# Mutating a nanobody against a Prevotella DUF3127 protein

The target was a DUF3127 domain-containing protein from Prevotella.

Target sequence: MEDLENVVFKVKALQPVVKGISQRDGQAWQRRDVVLEAEENVVYPDALVATLHGSMIEKFTLQEGDRLKVSLHYGVRQWQDRWFNDIRIIKFERV

Starting nanobody, numbered sequentially along the chain: DVQLQASGGGSVQAGGSLRLSCVASQNISNFPDVGWYRQVPGSQRERVALIFFNVRLYAGSVEGRFTISRDNAKNSIYLQMNNLKPEDSAVYYCRAKSGGDYWGQGTQVTVSS

This is the structural model for those sequences.
């Protein structure tokens, strides 16, 4: 289910791919945080962090400045007694 | 269940301004996705402006002319529309989304040349 559909952002920054093994089922996982910047003609456009998971990371090579049409889903996750927003890229394509 | 009441539409000459308001019947201060959409008869409803978490997003055709804002104390969402053009004529709908997805009844904006 998509919470924000087909919106164009600019890639402002790419964090390193983080990899691991799930404690629950032993499956390999990977994720990559992407800073998505609103397309506005202003000095400091708004930006948010969204995450690519799994095989989506290898769909194509992302670079800073790429324009992406994305669909986002948000949720929450708990880590060490803290709650965090978890905005995920569930669909994207280069524009 | 949340009800949204849109208002502030009307008729204005090109170059003019209007301010749309949308008041929620319940607290929506923690809704992460609020915005304004518009529809011309015979066309699909299109996204005009929204606030998604901390990010304000605008359709390219309104960027620089329209400003979305919210006042959480008043459970209200606003759209300031400046330098209006005839192509901005439409019914404007507010939307507030969290787990549920709520729409206002619409308010007509008519811009004459």
């Amino acid at each position: 289910m998509e919470d924000l559909e087909n919106v164009v952002f600019k890639v402002k920054a790419l964090q390193p791919v983080v990899k691991g093994i799930s404690q629950r089922d032993g499956q390999a996982w990977q994720r990559r945080d992407v800073v998505l910047e609103a397309e506005e003609n202003v000095v400091y456009p708004d930006a948010l962090v969204a995450t690519l998971h799994g095989s989506m990371i290898e769909k194509f090579t992302l670079q800073e400045g790429d324009r992406l049409k994305v669909s986002l889903h948000y949720g929450v996750r708990q880590w060490q007694d803290r709650w965090f927003n978890d905005i995920r890229i569930i669909k994207f394509e280069r524009v | 269940d949340v009800q949204l009441q849109a208002s502030g539409g009307g008729s204005v000459q090109a170059g003019g301004s209007l301010r749309l308001s949308c008041v929620a019947s319940q607290n929506i201060s923690n809704f992460p996705d609020v915005g304004w959409y518009r529809q011309v008869p015979g066309s699909q409803r299109e996204r005009v402006a929204l606030i998604f978490f901390n990010v304000r997003l605008y359709a390219g055709s309104v960027e620089g002319r329209f400003t979305i804002s919210r006042d959480n104390a008043k459970n209200s969402i606003y759209l300031q529309m400046n330098n209006l053009k005839p192509e901005d004529s439409a019914v404007y709908y507010c939307r507030a989304k969290s787990g549920g997805d709520y729409w206002g009844q619409g308010t007509q904006v008519t811009v004459s040349s």

Every structure and binding outcome described here was computed rather than measured.

## L50F and L57Q

The first mutant changed two leucines in the binder's CDR2: Leu50, which rested against target Leu4, and Leu57, which covered target Val7 and Phe9. Swapping in L50F and L57Q was predicted to make a far weaker binder than the starting design, which remained the incumbent.

No reliable binding pose emerged. Glutamine probably suited the hydrophobic patch poorly, and phenylalanine may have been too bulky, but this mutant could not separate the two effects.

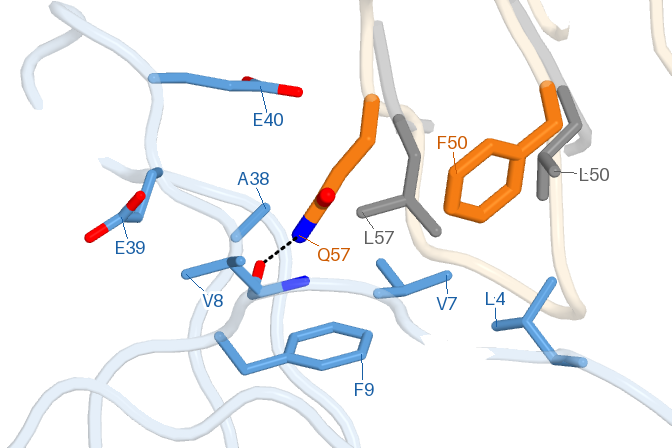
L50F and L57Q near target Leu4, Val7 and Phe9, with old side chains gray, new ones orange and target residues blue. These views use one predicted model apiece and draw its polar contacts as dashes; only those that persist from model to model count as bonds in the text.

## F53D and L57I

Binder Phe53 lay against target Tyr74, Asn85 and Ile87, and Leu57 against target Val7 and Phe9. When edited by F53D and L57I, the nanobody was expected to bind much less strongly.

The mutant could not be placed with confidence. Burying a carboxylate costs it its surrounding water, which made Asp53 a likelier cause than the conservative change at 57.

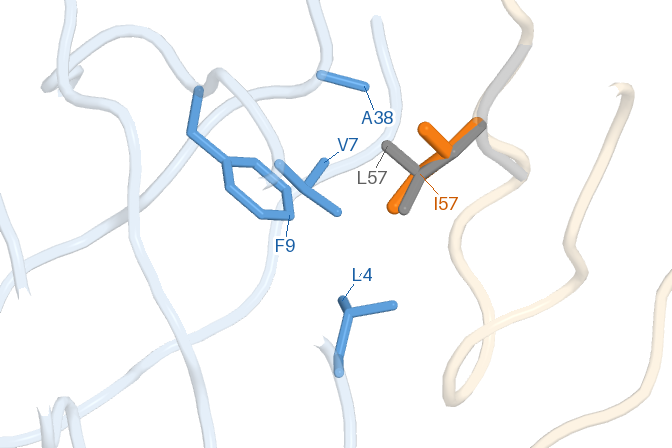
L57I, laid onto the incumbent's pose, near target Leu4, Val7, Phe9 and Ala38.

## L57F

This mutation put an aromatic ring in place of the binder leucine that met target Val7 and Phe9. Its effect was to lower the predicted affinity.

The pose was uncertain, so no new contacts could be assigned. Since phenylalanine is also hydrophobic, the difficulty presumably lay in its size or flat shape.

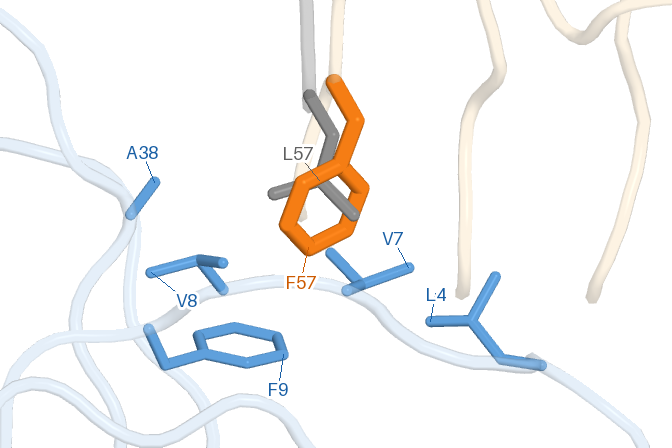
L57F beside target Leu4, Val7, Phe9 and Ala38.

## D33T and L57I

Asp33, in the binder's CDR1, only grazed target Asp3, while Leu57 sat on target Val7 and Phe9. D33T and L57I left the modelled hold on the target tighter, and this mutant became the incumbent.

Thr33 hydrogen-bonded to the backbone of target Asp3, and Ile57 reached target Leu4 as well as Val7 and Phe9. Binder Tyr58 gained contact with target Glu40, and binder Arg95 formed a salt bridge with target Glu5. Binder Lys97 traded its salt bridge with target Asp3 for packing, and Phe53 lost touch with target Asn85. Removing a negative charge beside an acidic segment may have helped, as may the reshaped side chain at 57, but neither was tested alone.

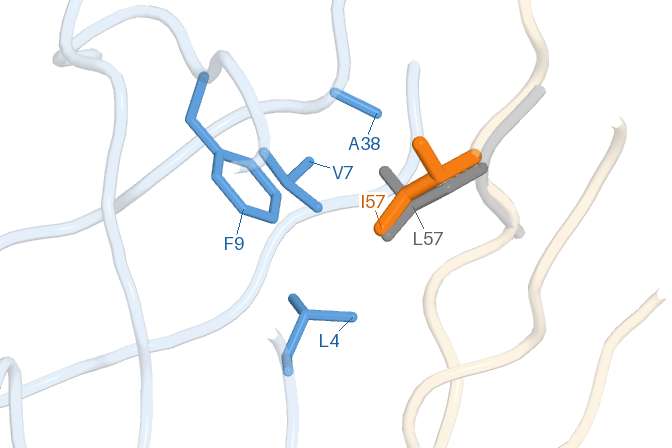
L57I among target Leu4, Val7, Phe9 and Ala38.

## N54H and D101E

Binder Asn54, in CDR2, hydrogen-bonded to the backbone of target Ala47, whereas Asp101, in CDR3, had no lasting contact. With N54H and D101E in place, predicted binding was stronger than for the incumbent, and both mutations were carried forward.

His54 kept the backbone hydrogen bond, and Glu101 came close to the like charge of target Glu5. These contacts did not explain the improvement.

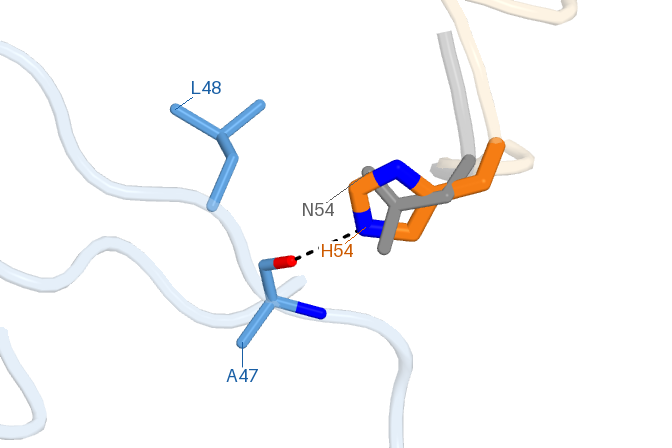
N54H beside target Ala47 and Leu48.

## F52L and F53Q

Binder Phe52 nestled among target Leu4, Leu48, Leu72 and Ile87, and its CDR2 neighbor Phe53 touched target Tyr74 and Ile87. In the F52L and F53Q mutant, computed binding was greatly diminished.

No dependable pose was found. Shrinking one side chain and making the next polar probably removed much of the cover over these hydrophobic strand residues.

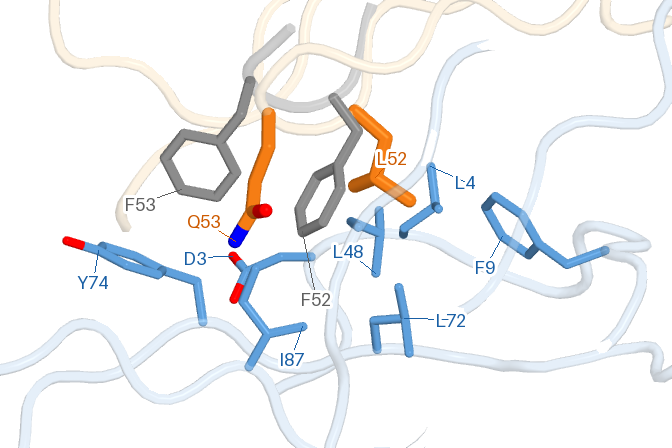
F52L and F53Q, laid onto the incumbent's pose, near target Leu4, Leu48, Leu72, Tyr74 and Ile87.

## K97E

Lys97, in the binder's CDR3, hydrogen-bonded to the backbone of target Glu2 and leaned on Asp3. Swapping in K97E made the nanobody a far weaker binder in the prediction.

Glu97 still touched target Asp3, but now set one negative charge beside another. The salt bridge from binder Arg95 to target Glu5 disappeared, as did the contact between binder Pro32 and target Asp3. Repulsion from the target's acidic N-terminal segment was the likely cause.

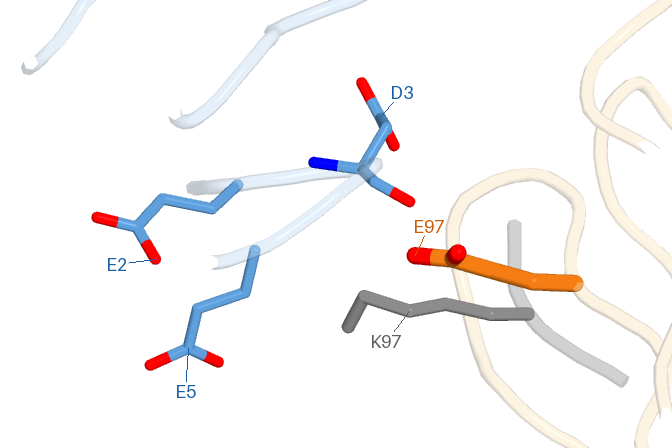
K97E beside target Glu2, Asp3 and Glu5.

## P32R and Y58S

Binder Pro32, in CDR1, lay against target Asp3, and Tyr58, in CDR2, against target Glu40. Once edited by P32R and Y58S, the nanobody was predicted to bind far less strongly.

The complex had no well-defined arrangement. Although arginine complements an acidic surface, losing proline may have loosened the loop, and serine offered little to replace the tyrosine ring. Either could have been responsible.

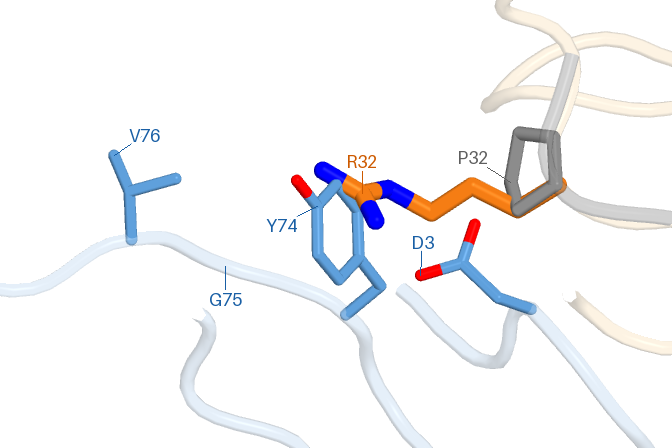
P32R, laid onto the incumbent's pose, near target Asp3, Tyr74, Gly75 and Val76.

## L50Y and Y58L

These CDR2 mutations replaced Leu50, which touched target Leu4, and Tyr58, which touched target Glu40. What they did to the predicted affinity was to lower it sharply.

No trustworthy pose was available to show why. Tyrosine may have been too large for position 50, although the loss of the ring at 58 could also have mattered.

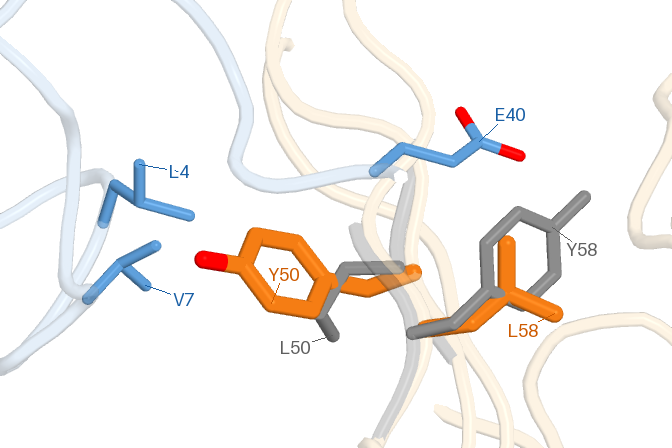
L50Y and Y58L, laid onto the incumbent's pose, near target Leu4, Val7 and Glu40.

## F53N and Y58L

Binder Phe53 covered target Tyr74 and Ile87, while Tyr58 met target Glu40. F53N and Y58L left the computed hold far looser than the incumbent's.

The binder shifted on the target. Asn53 now touched target Val76, and binder Phe52 picked up target Tyr74. Leu58 made no steady contact, and the binder's framework Glu63 parted from target Glu40. Removing two aromatic rings probably deprived the original pose of support at two separate sites.

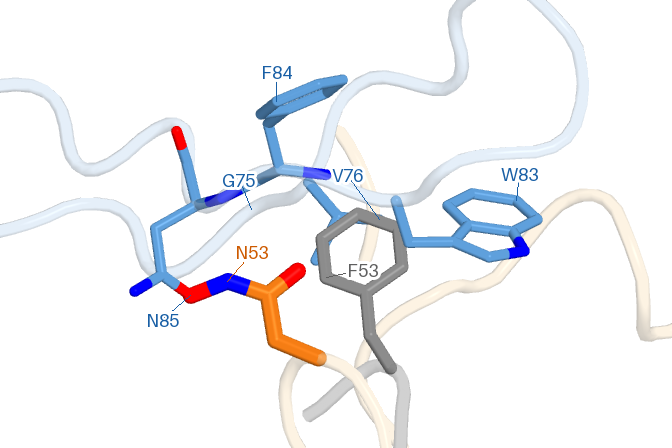
F53N, with the old binder laid onto the new pose, near target Val76, Trp83 and Asn85.

## L50F

Here binder Leu50, the partner of target Leu4, was changed on its own. With L50F in place, modelled binding was far weaker than for the incumbent.

Phe50 touched both Leu4 and Val7 of the target, and binder Glu101 no longer sat near target Glu5. Neither change looked harmful, so the contacts did not account for the loss. A poor steric fit would be consistent with all three mutants that carried a ring at 50.

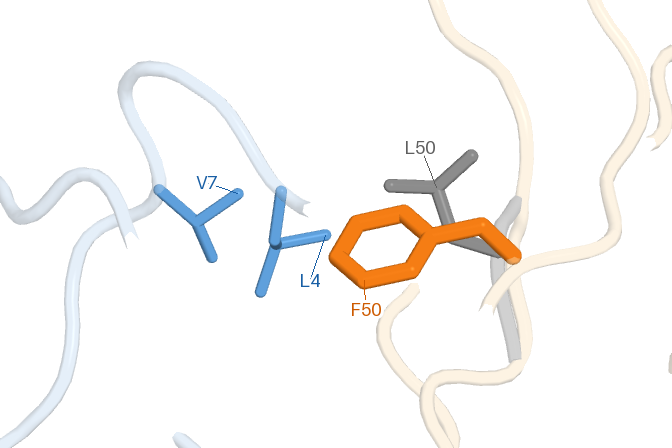
L50F against target Leu4 and Val7.

## R95V and K97R

In the binder's CDR3, Arg95 formed a salt bridge with target Glu5, and Lys97 engaged target Asp3 and the backbone of Glu2. The R95V and K97R mutant showed diminished binding in the prediction.

Val95 had no persistent partner, and Arg97 merely brushed target Glu2 and Asp3, although binder Ile57 picked up contact with target Leu4. The weakened grip on the acidic segment probably explained the decline, with each mutation's share unknown.

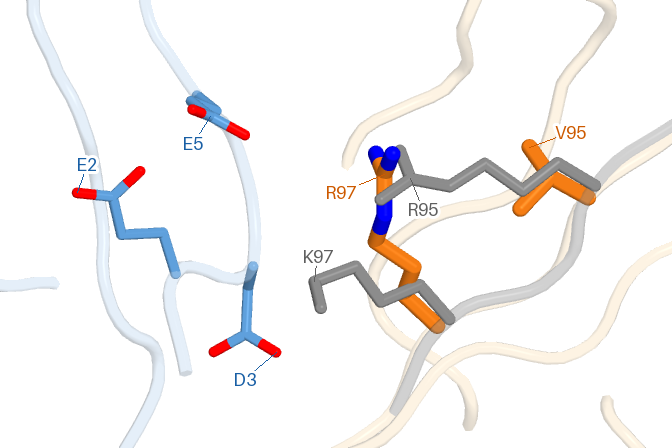
R95V and K97R near target Glu2, Asp3 and Glu5.

## F53W

This mutation enlarged the binder ring that lay on target Tyr74 and Ile87. Swapping in F53W was predicted to leave an about equally good binder, and the incumbent was retained.

Trp53 kept target Tyr74 but not Ile87, while binder Ile57 exchanged target Phe9 for Leu4. The site apparently accommodated a larger hydrophobic group without profiting from it.

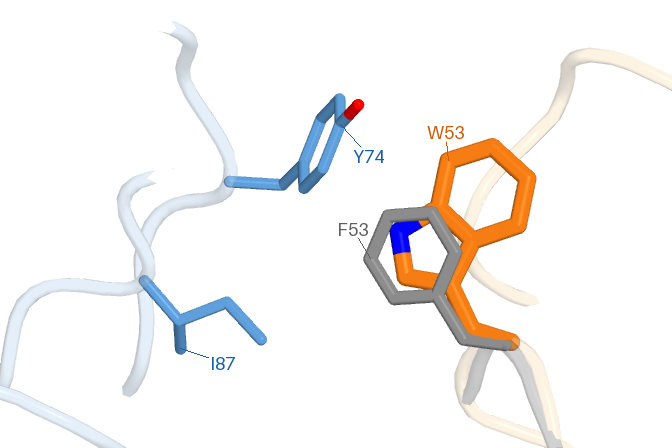
F53W beside target Tyr74 and Ile87.

## F52I and F53S

Between them, binder Phe52 and Phe53 covered target Leu4, Leu48, Leu72, Tyr74 and Ile87. Edited by F52I and F53S, the nanobody was expected to bind much less strongly.

It found no convincing pose. As with F52L and F53Q, a smaller residue at 52 and a polar one at 53 probably supplied too little nonpolar surface.

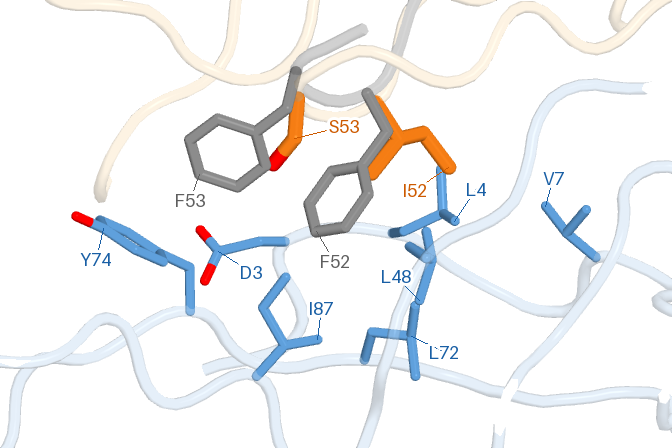
F52I and F53S, laid onto the incumbent's pose, near target Leu4, Leu48, Leu72, Tyr74 and Ile87.

## F53L

An aliphatic side chain replaced the binder phenylalanine facing target Tyr74 and Ile87. The effect of F53L was to raise predicted affinity greatly, and the mutant became the incumbent.

Leu53 kept both partners. In addition, binder Phe52 reached target Tyr74, and binder His54 settled against target Leu48. Leucine's compact, branched shape may have let its neighbors seat more closely. Size alone was an incomplete explanation, since the larger tryptophan had cost nothing relative to phenylalanine.

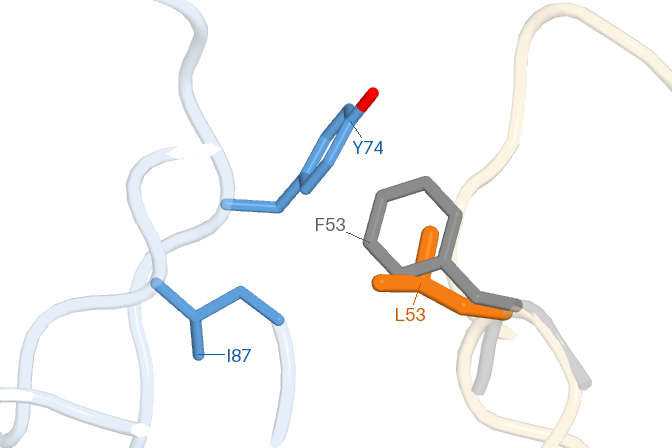
F53L against target Tyr74 and Ile87.

## V55H

Val55, in the binder's CDR2, fitted against target Asp46, Ala47 and Leu48. V55H left the predicted hold on the target far looser.

The mutant's position on the target was unresolved. A larger, polar imidazole was probably hard to accommodate where valine had lain close to the target strand.

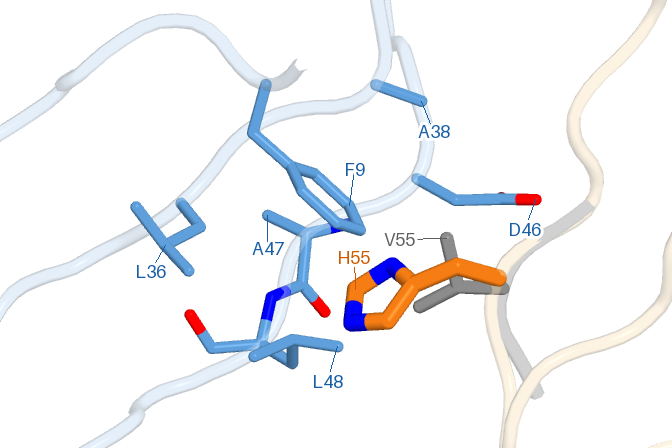
V55H, laid onto the incumbent's pose, near target Phe9, Asp46, Ala47 and Leu48.

## L53Y and V55I

Binder Leu53 contacted target Tyr74 and Ile87, and Val55 contacted target Asp46, Ala47 and Leu48. With L53Y and V55I in place, computed binding was far weaker than for the incumbent.

Both new residues kept those partners, and Tyr53 added a hydrogen bond to target Asn85. However, binder Arg56 lost its backbone hydrogen bond and salt bridge to target Asp46, and binder His54 left target Leu48. The extra bulk may have eased CDR2 away from the target strand, at a cost that new contacts elsewhere did not repay.

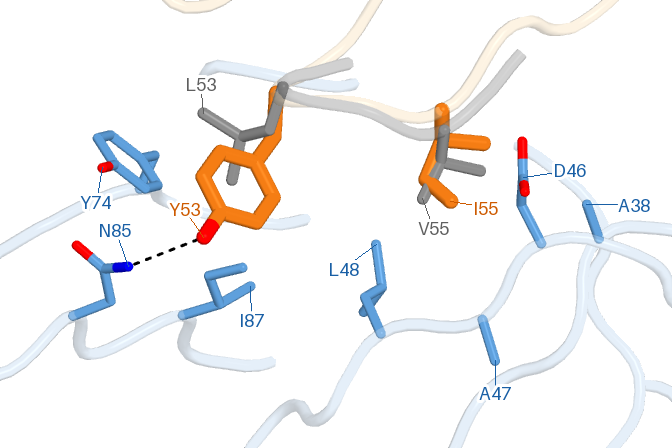
L53Y and V55I near target Asp46, Ala47, Leu48, Tyr74, Asn85 and Ile87.

## F52K and L53P

Binder Phe52 now touched target Leu4, Leu48, Leu72, Tyr74 and Ile87, sharing Tyr74 and Ile87 with binder Leu53. In the F52K and L53P mutant, modelled binding was severely diminished.

No pose could be assigned with confidence. Lysine would have brought a charge into a hydrophobic cluster, and proline may have distorted the CDR2 backbone.

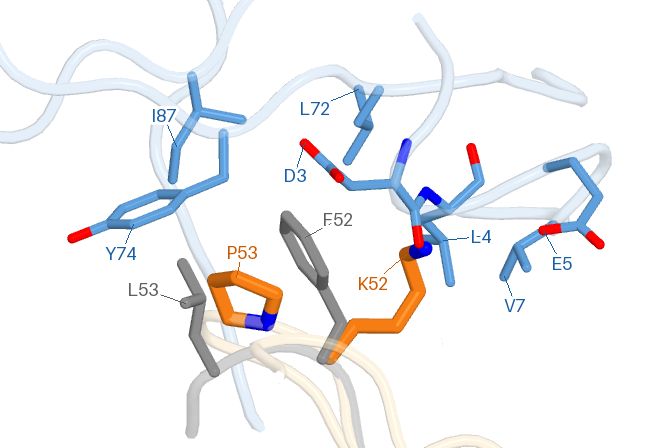
F52K and L53P, laid onto the incumbent's pose, near target Leu4, Leu72, Tyr74 and Ile87.

## H54N and V55I

Binder His54 hydrogen-bonded to the backbone of target Ala47 and touched Leu48, while Val55 lay along target Asp46 to Leu48. Swapping in H54N, a return to the starting residue, together with V55I was predicted to give a far weaker binder.

Asn54 only skimmed target Asp46, and Ile55 added contact with target Phe9. Binder Arg56 again lost both bonds to target Asp46, and binder Tyr58 lost target Glu40. Both mutants containing V55I broke the Arg56 pairing, which cast suspicion on isoleucine's extra carbon, although V55I was never tested alone.

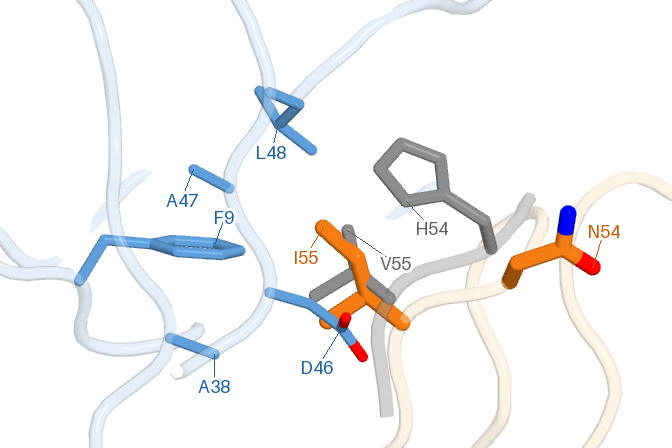
H54N and V55I near target Phe9, Ala38, Asp46, Ala47 and Leu48.

## The final design: D33T, F53L, N54H, L57I and D101E

The best design carried these five mutations. It had a confidently modelled interface and was predicted to bind far more strongly than the starting nanobody.

Final sequence: DVQLQASGGGSVQAGGSLRLSCVASQNISNFPTVGWYRQVPGSQRERVALIFLHVRIYAGSVEGRFTISRDNAKNSIYLQMNNLKPEDSAVYYCRAKSGGEYWGQGTQVTVSS

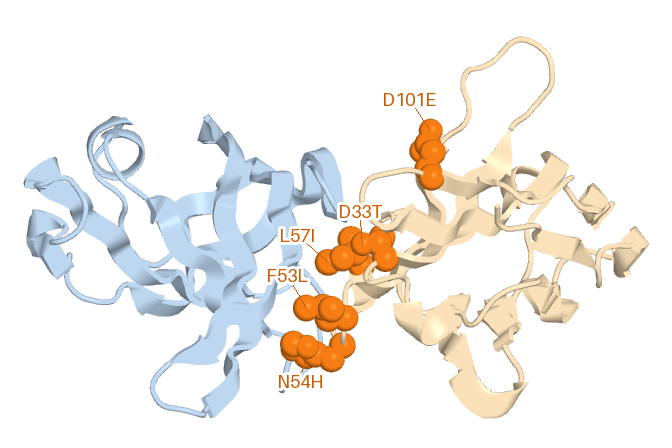
The final complex, with the target pale blue, the binder pale orange and the side chains changed by D33T, F53L, N54H, L57I and D101E as orange spheres.

## What the target wanted from a binder

The predictions favored a hydrophobic CDR2 of closely matched shape. Binder Phe52 lay at its center, against target Leu4, Leu48, Leu72, Tyr74 and Ile87, although it was only ever replaced together with residue 53. Leucine was the best residue tried at 53, and the only improvement traced to a single mutation. Modest aliphatic side chains were also favored nearby: leucine at 50 against target Leu4, valine at 55 against target Asp46 to Leu48, and isoleucine or leucine at 57 against target Val7 and Phe9.

Around this core, the favored design made polar contacts. Binder His54 and Arg56 held target Ala47 and Asp46, and binder Tyr58 rested on target Glu40. The target's acidic N-terminal segment was met by neutral Thr33, by positive Arg95 and Lys97, and by framework Arg47, which bonded to its backbone.

The predictions disfavored aromatic rings at binder positions 50 and 57, histidine at 55 and a negative charge at 97. Paired mutations also argued, less directly, against polar residues at 53, isoleucine at 55 and the removal of Phe52, Tyr58 or Arg95. Added contacts did not reliably improve predicted binding, and the favored side chains were those that fitted their own sites while leaving their neighbors well seated.